Design review: a minibinder against guanine nucleotide exchange factor MSS4-like protein from Parasitengona

Target sequence: MSTNKSEFCDNEGMNTCEVICKRCSCLILREKQAVFADKQIDVPLTEVTGDSQSETLNEQWCVENMYQFENMGFSNTVNDCKFLVCAECEYGPLGVHFIKLNKSYLCWQRVINKCN

Starting binder sequence: NKLLSRLRWNKLFKRLRDAMMSAIEKSKKGEKIDEEEFDRAVEEAISMVKDEEIKRELEKVIKAFEELIKKGGYYEEAEKLIEAVFYLILTDQ

Predicted complex (target, then binder):
């Protein structure tokens, strides 16, 4: 876990703060809608210059029911996955939805945990 | 057209999600839902579905959702039907 798990997770690993888009600040998740997952996911960079590039991210919000997203868009299917994007401004990829698992992983580094 | 289709799909997805969640919230409060708006959100989302078997299954699940909303008190069951709806849609898309 990087630096702030205890600040953003309750005892069951659920988010204690809202999650918002880095670009437009729209609400993505209300409190207690996702569970922290230490899961390695390769995800494309948000800014690609020429060649397709990805990075590996390890800290995710796992969302099991897609209706829990207040604002989420999905890419076309690529290798049995869909990339998550902000439904308001299309900033992303924010994470990955695994179709066969029916689970979404929203990357901590691609969003803001907004505590009041 | 591919970009426009994706943008339209994401907006229809959000509209359907909002309509179904709003139906649950209004049912909990004893308020009437806007049935015409709900039906339009459903019709538009179903129009984007390509697979005819998935379309028929969606219609069955959404009808079951509407029946639970009419009865009231079955909110956890209604939420599971929402999950089924979006699973089917994302499987098709």
């Amino acid at each position: 876990m990087s630096t702030n798990k205890s600040e953003f997770c309750d005892n069951e690993g659920m988010n204690t703060c809202e999650v918002i888009c880095k670009r437009c600040s729209c609400l993505i998740l209300r409190e207690k809608q996702a569970v922290f997952a230490d899961k390695q996911i390769d995800v494309p960079l948000t800014e690609v210059t020429g060649d397709s590039q990805s990075e590996t991210l390890n800290e995710q919000w796992c969302v099991e029911n897609m209706y829990q997203f207040e604002n989420m868009g999905f890419s076309n299917t690529v290798n049995d996955c869909k990339f998550l994007v902000c439904a308001e401004c299309e900033y992303g990829p924010l994470g990955v939805h695994f179709i066969k698992l029916n689970k979404s992983y929203l990357c901590w580094q691609r969003v803001i945990n907004k505590c009041n | 057209n591919k970009l426009l289709s994706r943008l339209r799909w994401n907006k229809l997805f959000k509209r359907l999600r909002d309509a179904m969640m709003s139906a649950i919230e209004k049912s909990k409060k004893g308020e009437k839902i806007d049935e015409e708006e709900f039906d339009r959100a459903v019709e538009e989302a179903i129009s984007m579905v390509k697979d005819e078997e998935i379309k028929r299954e969606l219609e069955k699940v959404i009808k079951a959702f509407e029946e639970l909303i009419k009865k009231g008190g079955y909110y956890e069951e209604a939420e599971k039907l929402i999950e089924a709806v979006f699973y089917l849609i994302l499987t098709d898309q």

All structures and effects on binding described here were computed, and none has been checked by experiment.

1. E79→R + E83→V in the binder's fourth helix was predicted to be severely damaging. In the starting sequence, E83 lay against target N65 and E79 grazed target Y67, whereas the variant could not be placed reliably on the target. Trading two acidic groups for a cation and a β-branched residue may have upset this polar contact or the helix, but the mutations could not be judged separately.

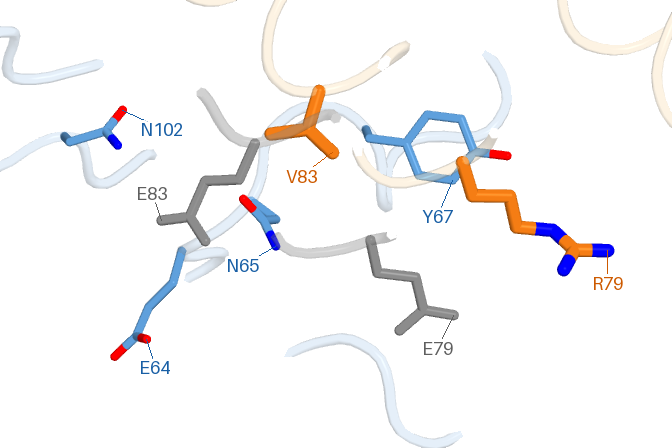
E79→R + E83→V near target E64, N65, Y67 and N102, with old side chains in gray, new ones in orange and target residues in blue. Throughout, dashed lines are the polar contacts of just the one model drawn; a bond that most other predictions lack is treated as absent in the text.

2. E83→L + F86→W was also predicted to be highly damaging. Binder F86 had only brushed target M66, and with a larger ring there and leucine replacing the glutamate beside target N65, no convincing complex emerged. Both designs so far had made position 83 hydrophobic, which suggested a need for its polar group, although neither isolated it.

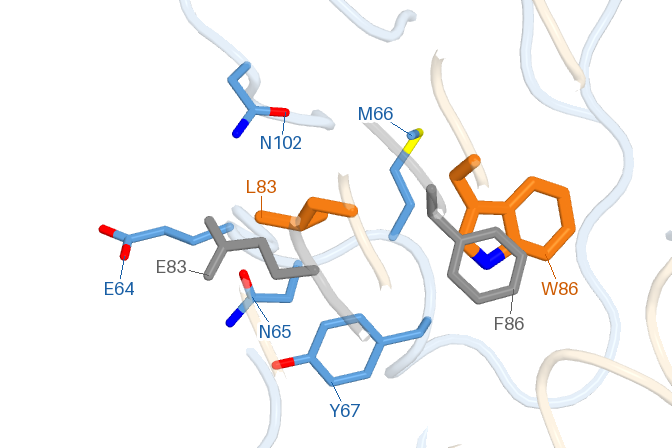
E83→L + F86→W with target E64, N65, M66, Y67 and N102.

3. For I82→K, the predicted effect was damaging. Like isoleucine, the lysine rested against target Y67, but the binder shifted. Its N10 lost target G73 and F74, its L7 moved from target E90 to S75 and F83, and its R8 gained a backbone hydrogen bond with target N76. A charged side chain was probably a poorer partner for the tyrosine ring.

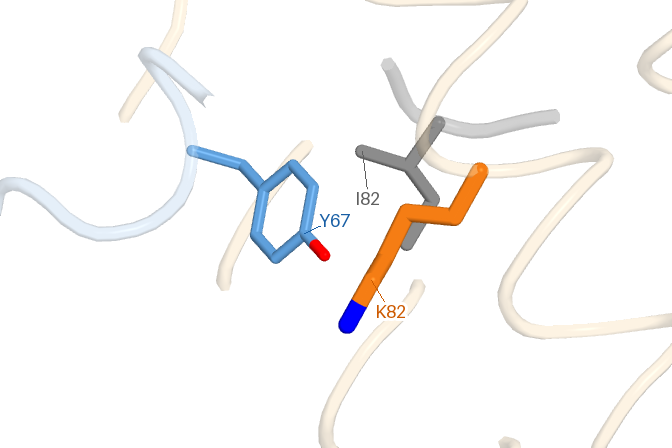
I82→K beside target Y67.

4. K14→V, in the binder's first helix, was predicted to be damaging. Lysine had lain along target N71 and hydrogen-bonded to it, while valine, short and without a side-chain donor, only skimmed target E70. As the binder moved, its L7 gained target S75, but its N10 and F13 lost their hold on target F74, suggesting that the lysine helped position this helix.

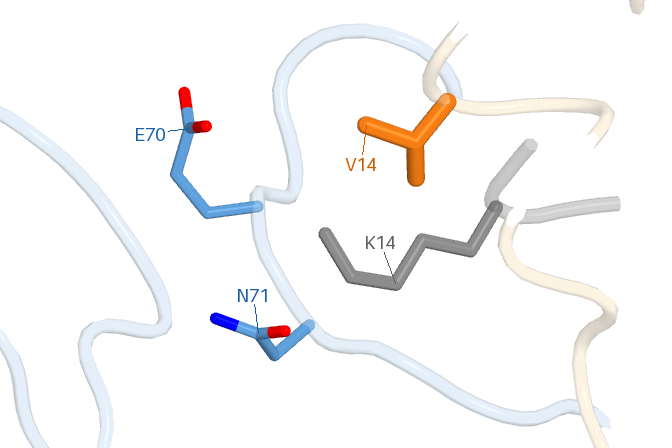
K14→V near target E70 and N71.

5. Q93→M at the binder's C-terminus came out as damaging in the prediction. A hydrogen bond from the glutamine's backbone to target K82 gave way to glancing contacts with target F74 through T77 and K82, and binder R17 stopped packing against target E70. Methionine seemed to find little to bury itself against on this largely polar patch.

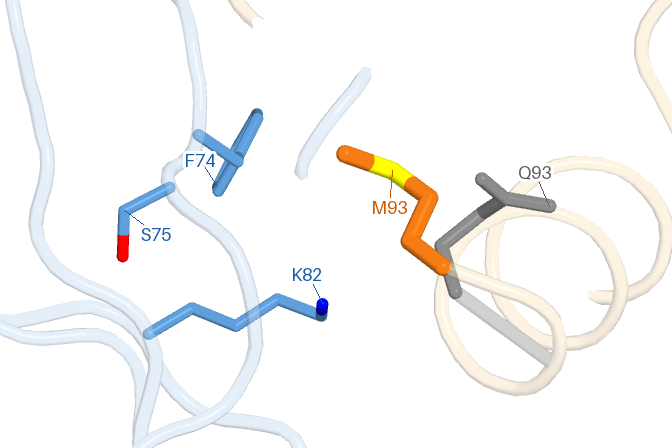
Q93→M with target F74, S75 and K82.

6. Together, N10→D + K14→T were predicted to be damaging. N10 had sat against target G73 and hydrogen-bonded to the backbone of target F74, and K14 had engaged target N71. Neither replacement kept a lasting contact, and the binder shifted. Aspartate lacks the amide's donor and threonine lacks lysine's reach, so either could have contributed.

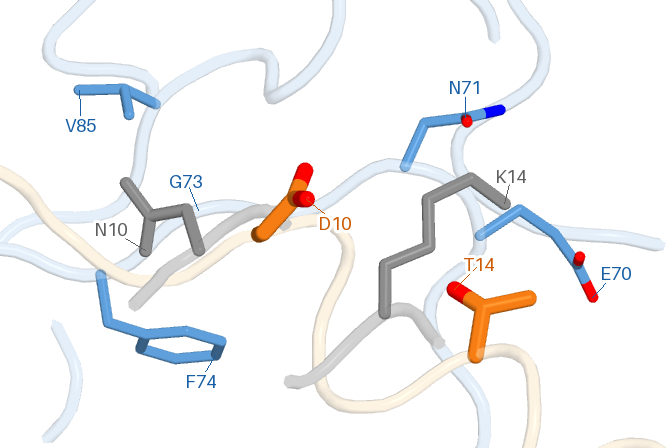
N10→D + K14→T near target E70, N71, G73, F74 and V85.

7. R17→F was predicted to be severely damaging. The arginine had hydrogen-bonded to the target backbone at Y67 and F69, packed against target Y67 and E70, and formed a salt bridge with the latter. Phenylalanine could supply none of those polar interactions, which plausibly explained why no dependable binding mode was found.

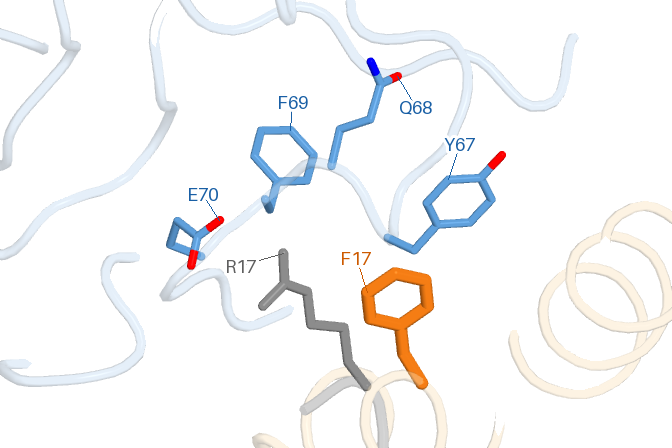
R17→F beside target Y67, Q68, F69 and E70.

8. Q93→N was predicted to be advantageous, and this design became the parent sequence. The shorter amide gave up the backbone hydrogen bond to target K82 and made only faint contact with target N76, T77 and K82. The binder resettled, with its N1 hydrogen-bonding to the backbone of target L45 and its L3 meeting target P44. Binder L7 exchanged target E90 for S75, and binder N10 lost its contacts. The benefit may have come from this repositioning, as the asparagine's own contacts did not explain it.

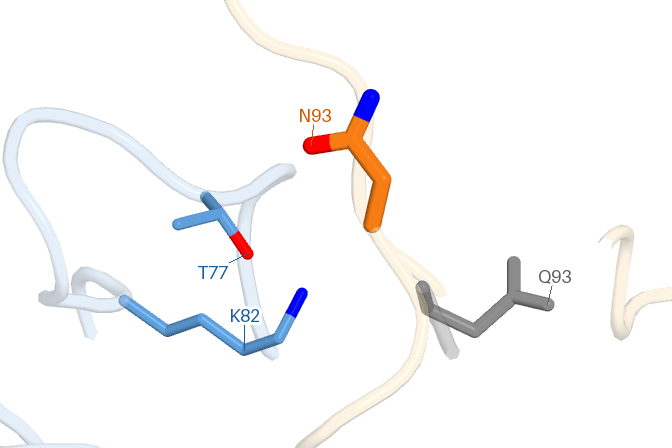
Q93→N near target T77 and K82.

9. I82→E, made in the new parent sequence, was predicted to be highly damaging. Isoleucine had covered part of target Y67, and with glutamate there the binder had no trustworthy placement. As with lysine earlier, charge appeared to be a poor substitute for nonpolar surface beside this ring.

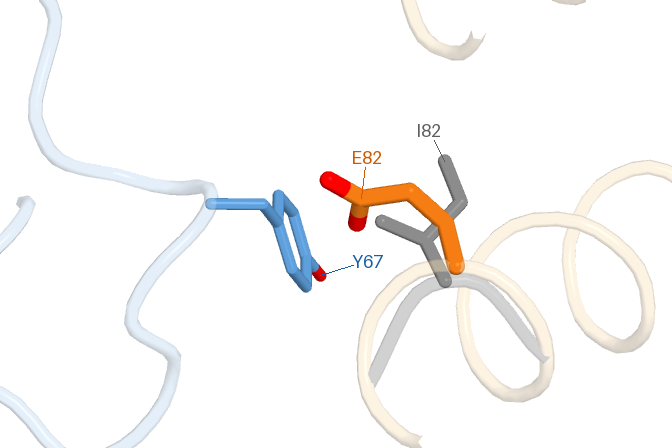
I82→E beside target Y67, with the variant superimposed on the earlier design's pose.

10. With I82→M, the prediction was advantageous, and the mutation joined Q93→N in the parent sequence. Methionine kept the contact with target Y67, although binder N1 lost its bond to target L45 and binder L90 came away from target K82. No new contact accounted for the gain, but a flexible, uncharged, sulfur-bearing chain may have fitted the ring better than branched isoleucine.

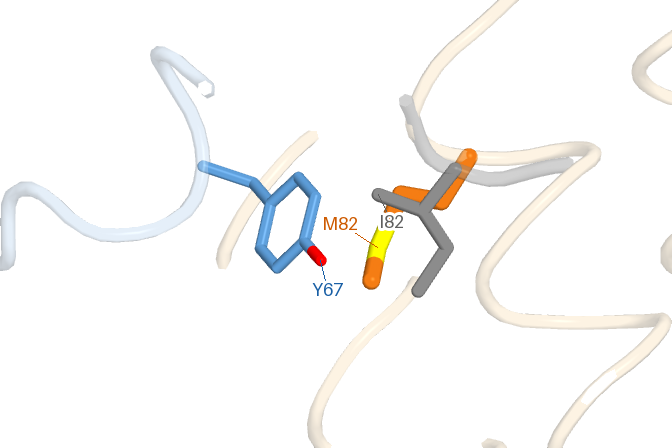
I82→M beside target Y67.

11. R17→I + M82→L was predicted to be strongly damaging. Both original residues had touched target Y67, and the variant yielded no credible complex. Given design 7, losing the arginine's hydrogen bonds and salt bridge was the likelier cause, though leucine at position 82 was never examined alone.

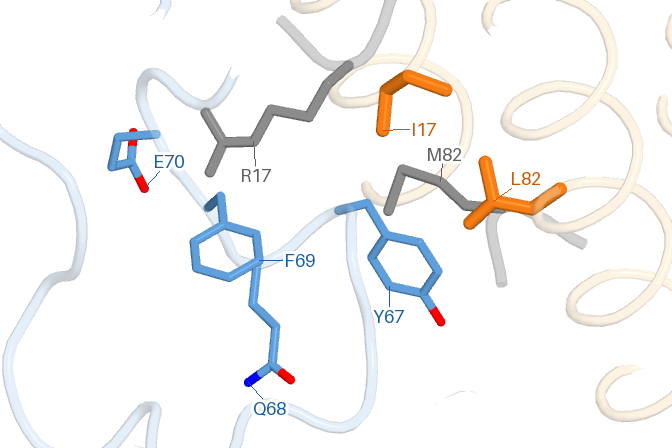
R17→I + M82→L with target Y67, Q68, F69 and E70.

12. L7→K had a damaging predicted effect. In the parent sequence, leucine lay against target S75 and F83, whereas lysine lay against target E90. The accompanying shift pulled binder L4 off target P44 and P93 and broke the backbone bond between binder R8 and target N76. Binder R6 engaged N76 instead but approached the like charge of target K82. An acidic neighbor for the lysine apparently did not repay the lost hydrophobic packing.

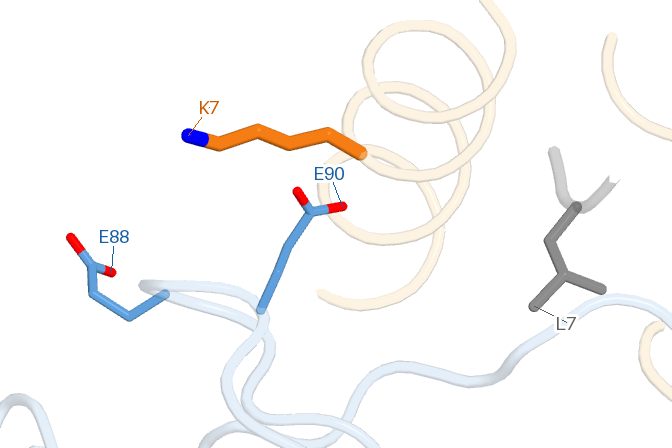
L7→K near target E88 and E90, with the old binder superimposed on the new pose.

13. F13→M + E79→L was predicted to be advantageous, and both mutations entered the parent sequence. Leucine packed against target Y67, which glutamate had scarcely reached, while methionine kept only a trace of phenylalanine's contact with target F74. The binder moved, so that its R6 hydrogen-bonded to target N76 and the S75 backbone, while its L4 left target P44 and its L7 left target S75 and F83. Better nonpolar cover for Y67 was a reasonable explanation, but neither mutation could be credited alone.

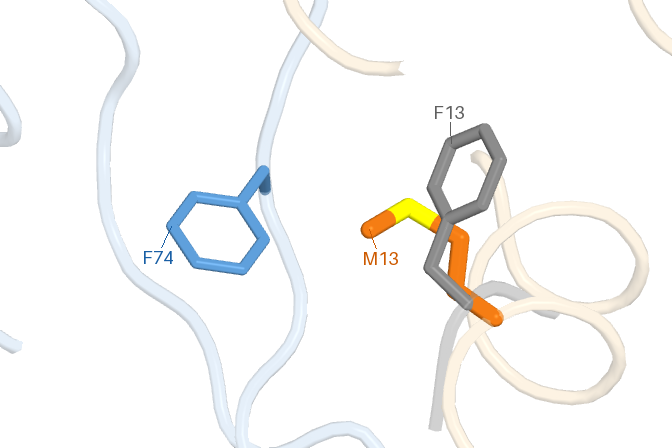
F13→M beside target F74.

14. For N10→Y + L79→M, the predicted result was severely damaging. In this parent sequence, N10 was again touching target G73 and hydrogen-bonding to the F74 backbone. Tyrosine replaced those interactions with packing against target M66 and F74, while methionine stayed on target Y67. The binder shifted, its R6 losing target S75 as its K14 gained a bond to the backbone of target E70. The bulky ring may have displaced the first helix, although a cost from methionine could not be excluded.

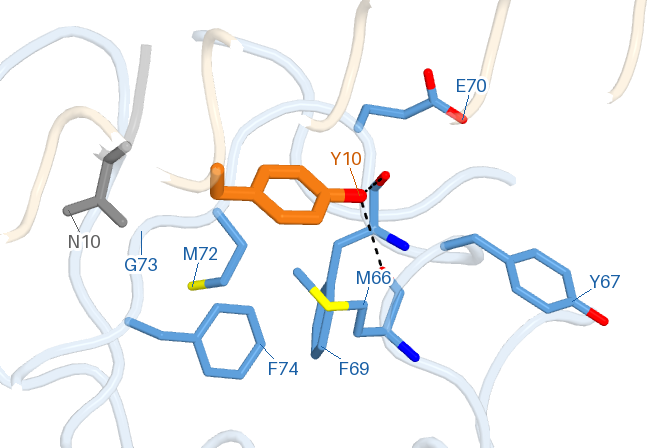
N10→Y among target M66, Y67, F69, E70, M72, G73 and F74.

15. K14→I was predicted to be damaging. Lysine's packing against target N71 gave way to a marginal contact with target E70, as it had with valine. Binder M13 gained target M66, but binder E83 lost its bond to the M66 backbone and its packing against target M66 and Y67. All the β-branched replacements tried at position 14 seemed too short to reach N71.

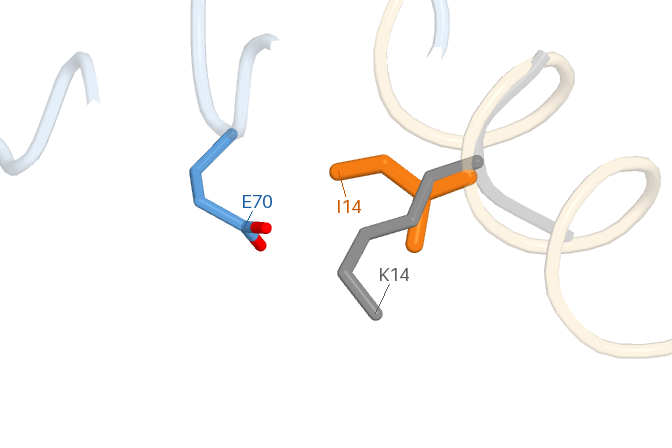
K14→I near target E70, with the old binder superimposed on the new pose.

16. R17→K was predicted to be highly damaging, despite preserving the charge. Lysine still lay against target Y67 and bonded to the backbone of target F69, but it lost the bond to the Y67 backbone and both the packing and salt bridge with target E70. Binder E83 also lost its hydrogen bonds to target M66 and N102, while binder M13 gained target M66 and F74. Arginine's broad guanidinium group appeared to bridge partners that a single amine could not.

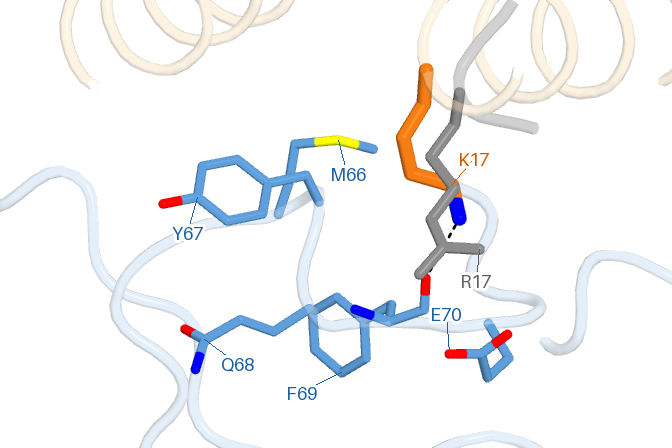
R17→K with target M66, Y67, Q68, F69 and E70.

The best sequence overall was design 13, which carried F13→M + E79→L + I82→M + Q93→N. Relative to the start, this combination was predicted to be strongly advantageous, and its interface was modeled with confidence.

Final binder sequence: NKLLSRLRWNKLMKRLRDAMMSAIEKSKKGEKIDEEEFDRAVEEAISMVKDEEIKRELEKVIKAFEELIKKGGYYEEALKLMEAVFYLILTDN

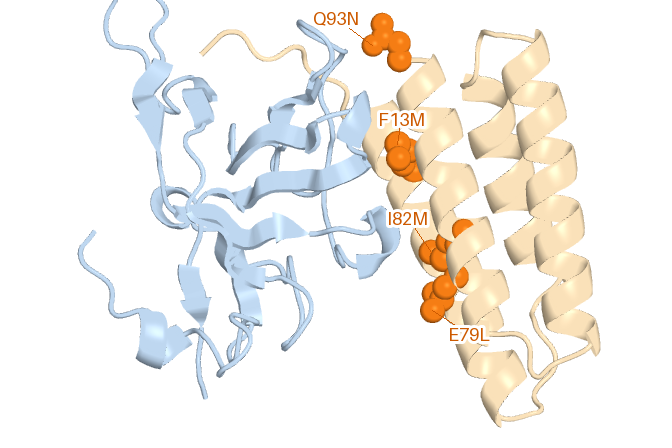
The whole final complex, with the target in pale blue, the binder in pale orange and side chains that differ from the start as orange spheres.

On the binder's first helix, the predictions favored specific polar side chains. Foremost was R17, which joined target E70 to the backbone at target Y67 and F69. They also favored the long K14 against target N71 and, on evidence from paired mutations only, the small amide of N10 beside target G73 and F74. Leucine was preferred to lysine at binder position 7.

On the fourth helix, they favored nonpolar cover for target Y67, supplied by M82 and probably L79, which arrived together with M13. Binder E83 hydrogen-bonded to target N102 and the backbone of target M66 and Y67, while binder F86 and L90 packed against M66. At the C-terminus they preferred asparagine, which in the final model bonded to target T77 and K82. The predictions argued against replacing R17, even with lysine, and against charge at binder position 82, β-branched residues at 14 and methionine at 93. Less directly, they also disfavored aspartate or tyrosine at 10 and hydrophobic residues at 83.